# Varying an antibody against ChaB

The target is the cation transport regulator ChaB: MEATWMPHSEHGEIHDRAELPESVYAFPRQRKEPLTDATHVKNALARFDQVEGVSDADRDLAFANIKKAAAHYGVELHENNWRELGR

The starting antibody Fv, numbered sequentially along each chain, is: VH: EVQLVQSGAEVKKPGESLKISCKGSGYTFTDYYIGWVRQMPGKGLEWMGDIDIYFDDQTYSEKFKVQVTISADKSISTAYLQWSSLKASDTAMYYCARMPYNPNDDLGGVIDYWGQGTLVTVSS VL: DIVMTQTPLSLSVTPGQPASISCRSSQSLYRSWMPNQLHWYLQKPGQSPQLLIYKVSNRASGVPDRFSGSGSGTDFTLKISRVEAEDVGVYYCSQSTYIPITFGQGTKVEIK

Folding the sequences together gives this model.
Amino acid sequence: MEATWMPHSEHGEIHDRAELPESVYAFPRQRKEPLTDATHVKNALARFDQVEGVSDADRDLAFANIKKAAAHYGVELHENNWRELGR
Amino acid sequence: EVQLVQSGAEVKKPGESLKISCKGSGYTFTDYYIGWVRQMPGKGLEWMGDIDIYFDDQTYSEKFKVQVTISADKSISTAYLQWSSLKASDTAMYYCARMPYNPNDDLGGVIDYWGQGTLVTVSS
Amino acid sequence: DIVMTQTPLSLSVTPGQPASISCRSSQSLYRSWMPNQLHWYLQKPGQSPQLLIYKVSNRASGVPDRFSGSGSGTDFTLKISRVEAEDVGVYYCSQSTYIPITFGQGTKVEIK
């Protein structure tokens, strides 16, 4: 699955951060699980199974986004797909 | 000084709605999660869910997700827990909880400050 | 959901004596991106809970060094080297490695 995540650029002021582009989120269409720093990547992993109203295809995309953000922020992640998180 | 000040005790009847509040002060409200923890009379602690204040992103425990709504108003540094229809089994103490983002991997999912609690009594 | 099991559920301790509380999780709390998110809280009589120990062994601000935590994986321990009167209350372990966050049943500590 091709990731849609991109690092948040410095385009907005502090008040603009609340309306960040979909590419900031693990689940971009749902605007769920922001991936703005290492801590949020870890929280997205921990909370992954709790995101409601998403398909397996949505989860495939979200995990690809998390992997890309994890690499960017230096978060160690050994799992290759989201089905491995429950192990 | 960090403070979480909750709304006062409530006495309600089954079927009524309720919205309780938690106002944060002494810190940047939008930099934290606010969680809600239930303590039934004489019982232990149960995490109900939380909200990422900045992103308005809620996570619910499966047990509570259809029973309550968690929300916030950033403009007044206040988080809310609400029921559309209370049951007698909702009688409990409810705490709000500040949860750091854990920017250095030290505090993930920990509750570093607790509100004083809101006692909700639901009886016929 | 991760079940957290505390033993004992109740302790009666002579002042100045040590106390030890065990907390066991139903599965390992280790994850490479979020290892051993195990915390301890104290709820003193009539009060809200307060953080004592976070991430197994780190004391929260203002917590005396007679409190210490240890463990990994599934087995964790809180120790009080010398119990004092202000230490009475209910101690809870909590894990946040997995969502939902879960708590142990609590251990009530009293002075005899």

Every structure and effect on binding here is a computed estimate, plausible but not measured.

## Round 1

What does VH D50E/D57W, in CDR-H2, do to binding?

The pair is predicted to be deleterious. In the starting design, VH Asp50 and Asp57 form salt bridges with ChaB Arg47 and Lys32, respectively. The variant cannot be placed reliably, so lost charge or added bulk is only a possible cause.

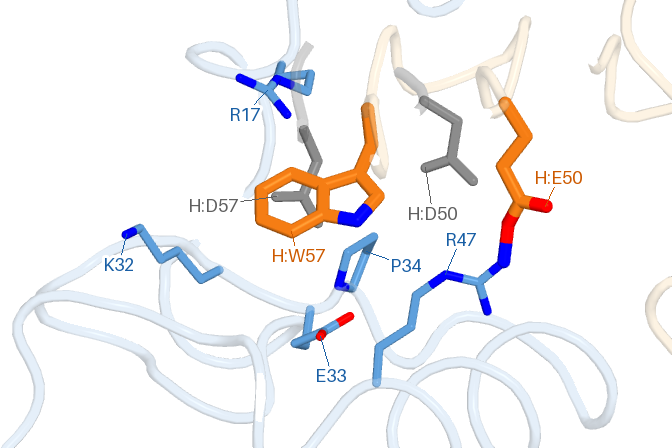
VH D50E/D57W near ChaB Lys32, Glu33 and Arg47, with old side chains gray, new ones orange and target residues blue. Each close-up shows one of several predicted models, with close polar atoms joined by dashes; the discussion ignores those that don't recur across predictions.

## Round 2

How does VL I99L/P100T, in CDR-L3, fare?

It is predicted to diminish binding. VL Ile99 rests against ChaB's helical Ala46, Arg47 and Gln50, while VL Pro100 grazes Gln50. No dependable binding mode emerges for the variant; different branching or the loss of proline's rigidity may disturb the fit.

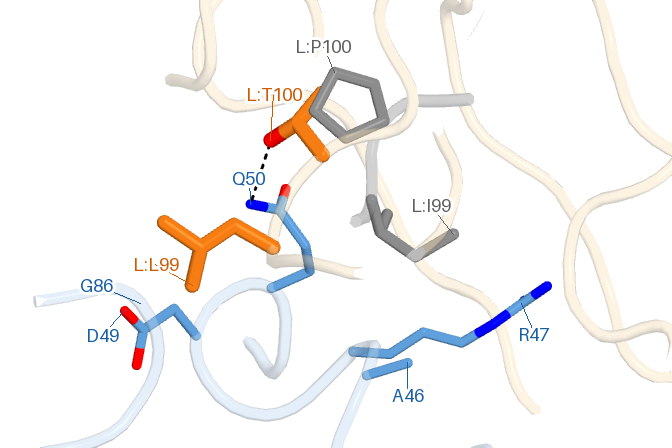
VL I99L/P100T beside ChaB Ala46, Arg47 and Gln50.

## Round 3

What follows from VH Q58H/Y101H/N102S, spanning CDR-H2 and CDR-H3?

The predicted effect is neutral. VH positions 58 and 102 keep their hydrogen bonds to ChaB Lys32 and Thr39, probably because these use the antibody's backbone. VH His101 still lies against ChaB His40, though it lacks tyrosine's contact with Thr39.

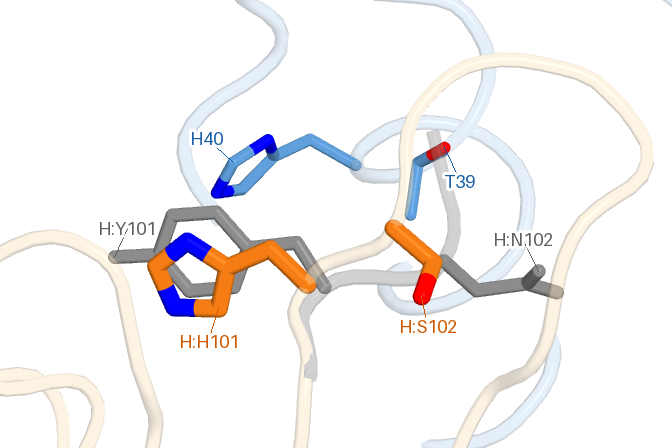
VH Y101H/N102S with ChaB Thr39 and His40.

## Round 4

Does VH Y54L/N104D, in the same two loops, alter binding?

Binding is predicted to stay about level. VH Leu54 replaces tyrosine's hydrogen bond to the ChaB Ile14 backbone with nonpolar packing on that residue, perhaps an even trade. VH Asp104 gives up only a glancing contact with ChaB Thr39.

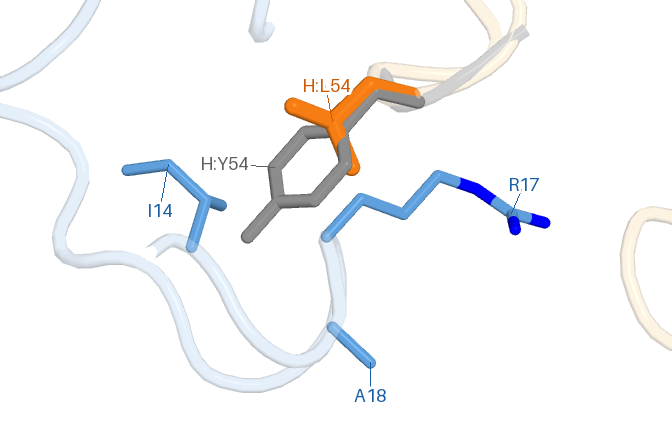
VH Y54L near ChaB Ile14 and Arg17.

## Round 5

What happens when VH D57V in CDR-H2 accompanies VL T97F in CDR-L3?

The combination is predicted to be strongly deleterious. Valine cannot keep the salt bridge from VH Asp57 to ChaB Lys32, and phenylalanine adds bulk where VL Thr97 just reaches ChaB Ala46. Either could matter, but the variant's placement is too uncertain to tell.

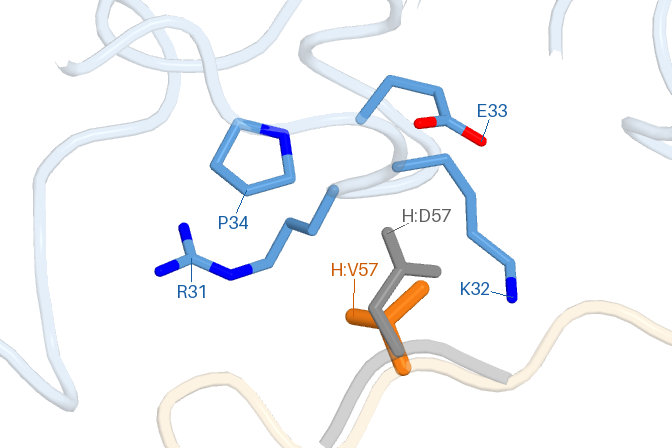
VH D57V, overlaid on the parent's pose, near ChaB Lys32 and Glu33.

## Round 6

How does VH T59S/N102S, in CDR-H2 and CDR-H3, compare with the parent sequence?

It is predicted to be neutral. VH Ser59 retains the hydrogen bond to ChaB Arg47 but loses threonine's packing against Arg47 and Gln50, suggesting that the methyl group is dispensable. VH Ser102 only brushes ChaB Thr39, where asparagine makes a backbone hydrogen bond.

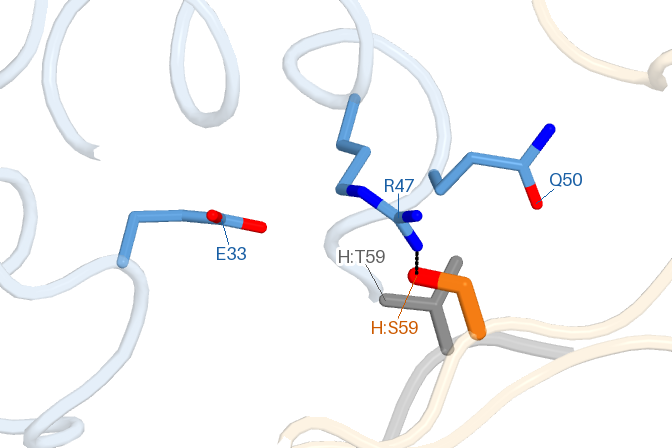
VH T59S beside ChaB Arg47 and Gln50.

## Round 7

What is the effect of VH D105S/G108E, in CDR-H3?

These changes are predicted to boost binding, and both enter the parent sequence. VH Gly108 has no stable contact, whereas Glu108 hydrogen-bonds to ChaB Asn43 and forms a salt bridge with Arg47. VH position 105 stays marginal, near ChaB Lys42. The acid may be better placed for this basic helix at 108, though neither change is tested alone.

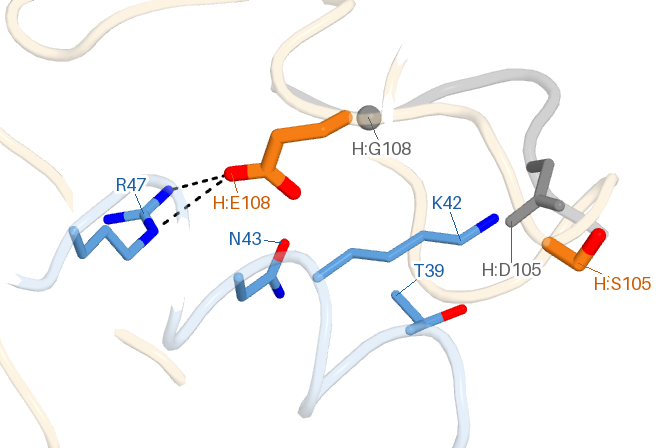
VH D105S/G108E with ChaB Thr39, Lys42, Asn43 and Arg47.

## Round 8

Where does VH T30I/E108S, with VL S32N in CDR-L1, leave the design?

Predicted binding is essentially unchanged. In CDR-H1, VH Ile30 loses threonine's contact with ChaB Ile14. VH Ser108 keeps the hydrogen bond to ChaB Asn43 without the Arg47 salt bridge. VL Asn32 turns a faint contact with ChaB His78 into a hydrogen bond, which may offset those losses.

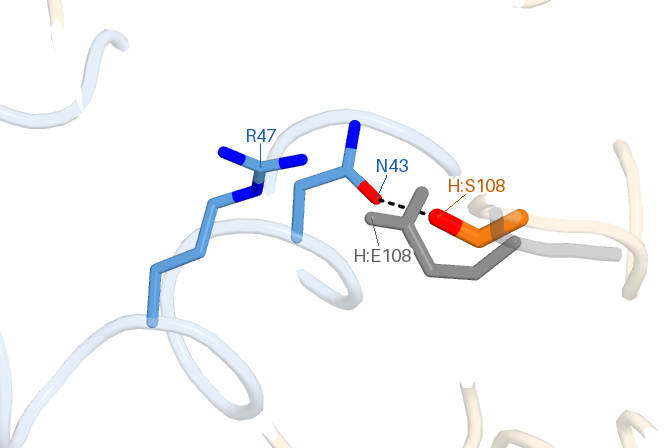
VH E108S near ChaB Asn43 and Arg47.

## Round 9

What comes of VH D52Q in CDR-H2 plus VL W33K/I99E in CDR-L1 and CDR-L3?

Together they are predicted to diminish binding. In the parent, VH Asp52 hydrogen-bonds to ChaB His40, VL Trp33 covers ChaB Lys42, Leu45, Ala46 and Leu77, and VL Ile99 lies along the same helix as Ala46. Charges plausibly suit these packing sites poorly, but the variant yields no trustworthy complex to inspect.

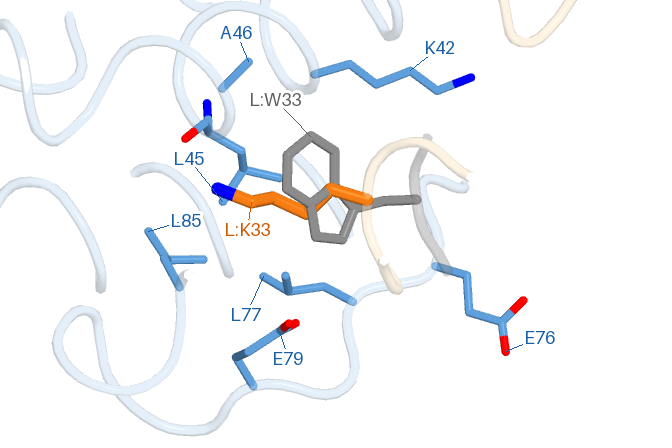
VL W33K, overlaid on the parent's pose, near ChaB Lys42, Leu45 and Leu77.

## Round 10

Do the aromatic swaps VH Y54F and VL W33F make a difference?

They are predicted to be neutral. VH Phe54 meets ChaB Ile14 as tyrosine does, and VL Phe33 keeps tryptophan's contacts except ChaB Ala46, so a smaller ring seems sufficient. Meanwhile, VH Glu108 trades its bonds to ChaB Asn43 and Arg47 for a salt bridge with Lys42.

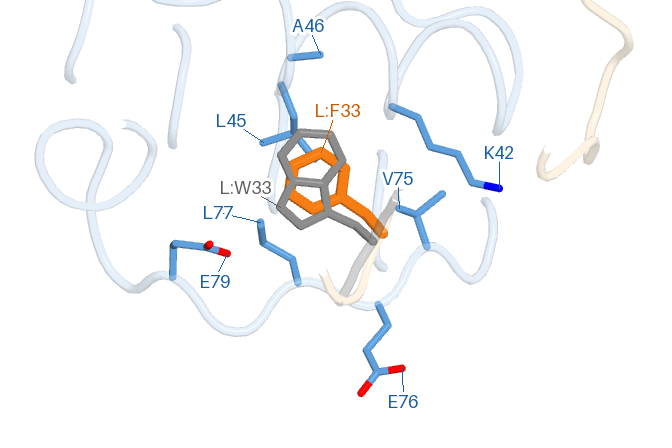
VL W33F among ChaB Lys42, Leu45, Ala46 and Leu77.

## Round 11

How does the design respond to VH D57E/Y101N, in CDR-H2 and CDR-H3?

The pair is predicted to be highly beneficial and joins the parent sequence. VH Glu57 packs against ChaB Lys32 in place of aspartate's salt bridge, keeping the hydrogen bond to the Glu33 backbone. VH Tyr101 lies over ChaB Asp37, Thr39 and His40, whereas Asn101 hydrogen-bonds to His40 and Asn43. A compact amide may suit that polar surface, but the two contributions cannot be separated.

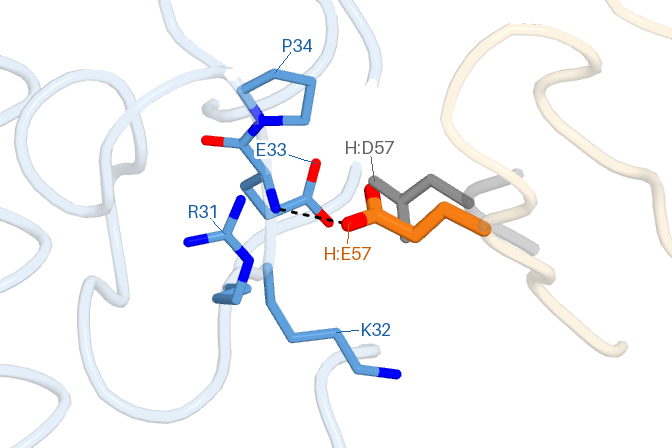
VH D57E beside ChaB Lys32, Glu33 and Pro34.

## Round 12

What does VH Y33N/D50E, in CDR-H1 and CDR-H2, bring?

A deleterious effect is predicted. VH Tyr33 leans on ChaB Asn43 and Arg47, while Asn33 scarcely reaches Arg47. VH Glu50 preserves the salt bridge to that arginine, but VH Phe55, Glu57 and Thr59 each lose a packing partner, hinting that CDR-H2 settles differently.

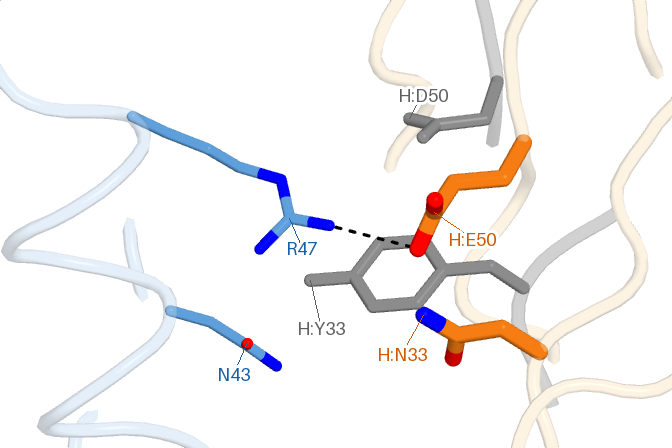
VH Y33N/D50E with ChaB Asn43 and Arg47.

## Round 13

How does VH Y33I/Y54F fare alongside VL A60F, in CDR-L2?

This set is predicted to boost binding and is carried forward. In the parent, VH Tyr54 hydrogen-bonds to ChaB Arg17; Phe54 instead lies along Ile14, His15, Asp16 and Arg17. VH Asp56 gains a salt bridge to that arginine, and VH Asp52 regains a bond to ChaB His40 lost in round 11.

VH Ile33 gives up most of tyrosine's packing, and VL position 60 makes no lasting contact either way. Since Y54F belongs to a neutral pair in round 10, any benefit from it may depend on context.

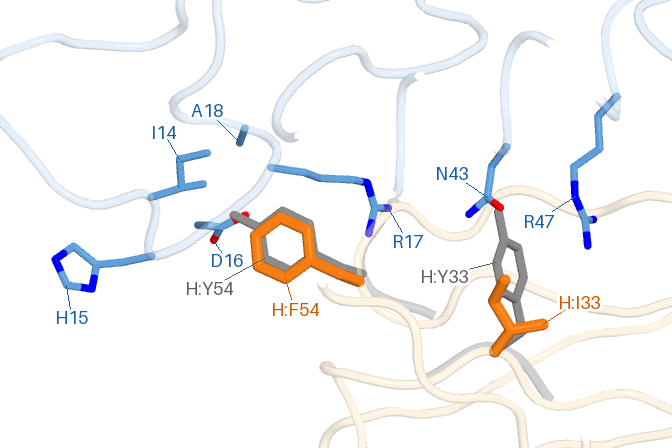
VH Y33I/Y54F with ChaB Ile14 through Ala18, Asn43 and Arg47.

## Round 14

What results from VH F55Y/E57D, in CDR-H2?

It is predicted to diminish binding sharply. VH Tyr55 keeps phenylalanine's contacts with ChaB Leu20, Tyr25, Pro34 and His40, loses Arg17 and hydrogen-bonds to Thr36. VH Asp57 recovers the salt bridge to ChaB Lys32 but lacks glutamate's bond to the Glu33 backbone. Burying a hydroxyl may be costly, and a preference for the longer acid would also fit round 11.

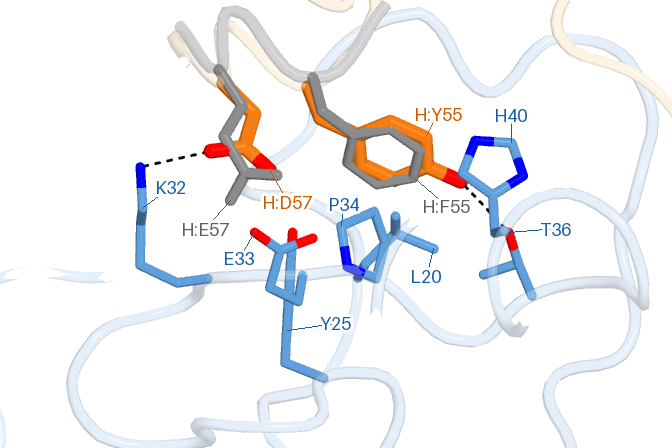
VH F55Y/E57D near ChaB Tyr25, Lys32, Glu33 and Thr36.

## Round 15

What does VH D52G/F55M do in the same loop?

The prediction is strongly deleterious. VH Gly52 cannot make aspartate's hydrogen bond to ChaB His40. VH Met55 reaches ChaB Arg17, Tyr25 and Pro34 but misses Leu20 and His40, perhaps because a flexible chain fills this site less well than a ring.

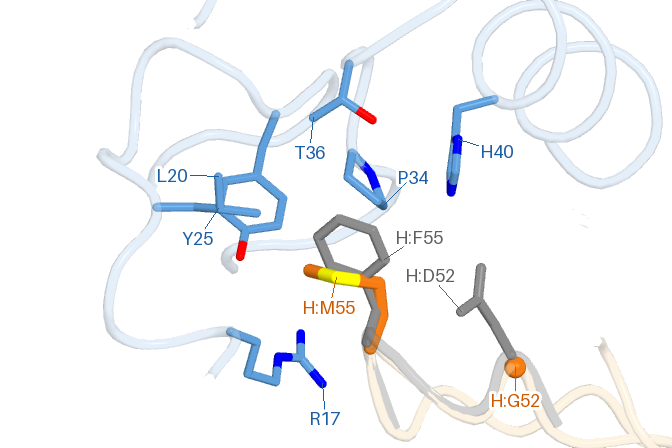
VH D52G/F55M among ChaB Leu20, Tyr25, Pro34 and His40.

## What ChaB wants from a binder

The best design comes from round 13 and is predicted to bind far better than the start. It carries VH Y33I/Y54F/D57E/Y101N/D105S/G108E and VL A60F: VH: EVQLVQSGAEVKKPGESLKISCKGSGYTFTDYIIGWVRQMPGKGLEWMGDIDIFFDEQTYSEKFKVQVTISADKSISTAYLQWSSLKASDTAMYYCARMPNNPNSDLEGVIDYWGQGTLVTVSS VL: DIVMTQTPLSLSVTPGQPASISCRSSQSLYRSWMPNQLHWYLQKPGQSPQLLIYKVSNRFSGVPDRFSGSGSGTDFTLKISRVEAEDVGVYYCSQSTYIPITFGQGTKVEIK

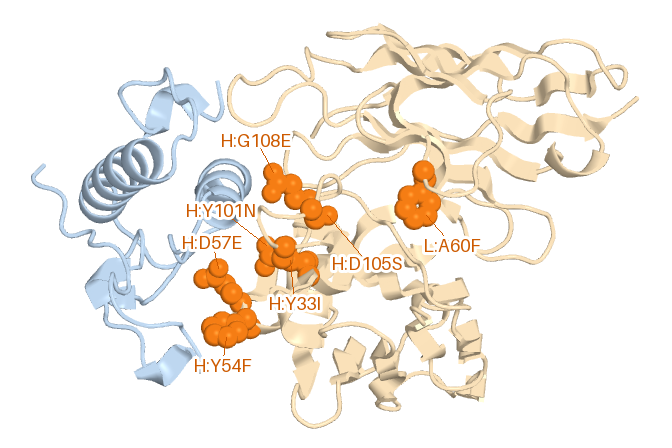
The final complex, with ChaB pale blue, the antibody pale orange and side chains that differ from the start as orange spheres.

The predictions favor nonpolar packing flanked by acids and small polar groups, though grouped changes leave each position's role an inference. VH Phe55 sits among ChaB Leu20, Tyr25, Pro34 and His40, with VH Phe54 along ChaB Ile14 to Arg17. An aromatic ring at VL 33 covers ChaB Leu45 and Leu77, and VL Ile99 meets ChaB Arg47 and Gln50.

Around them, VH Asp50, Asp56 and Glu108 pair with ChaB Arg47, Arg17 and Lys42, respectively. VH Asp52 and Asn101 hydrogen-bond to ChaB His40, and VH Glu57 reaches the ChaB Glu33 backbone. VH positions 58, 102 and 104 appear tolerant.

The predictions disfavor variants that replace VH Phe55, remove the acid at VH 52 or 57, or put charges at VL 33 and 99. Even conservative changes deserve caution: lengthening VH Asp50, shortening VH Glu57 and swapping VL Ile99 for leucine all occur in variants predicted to bind less well.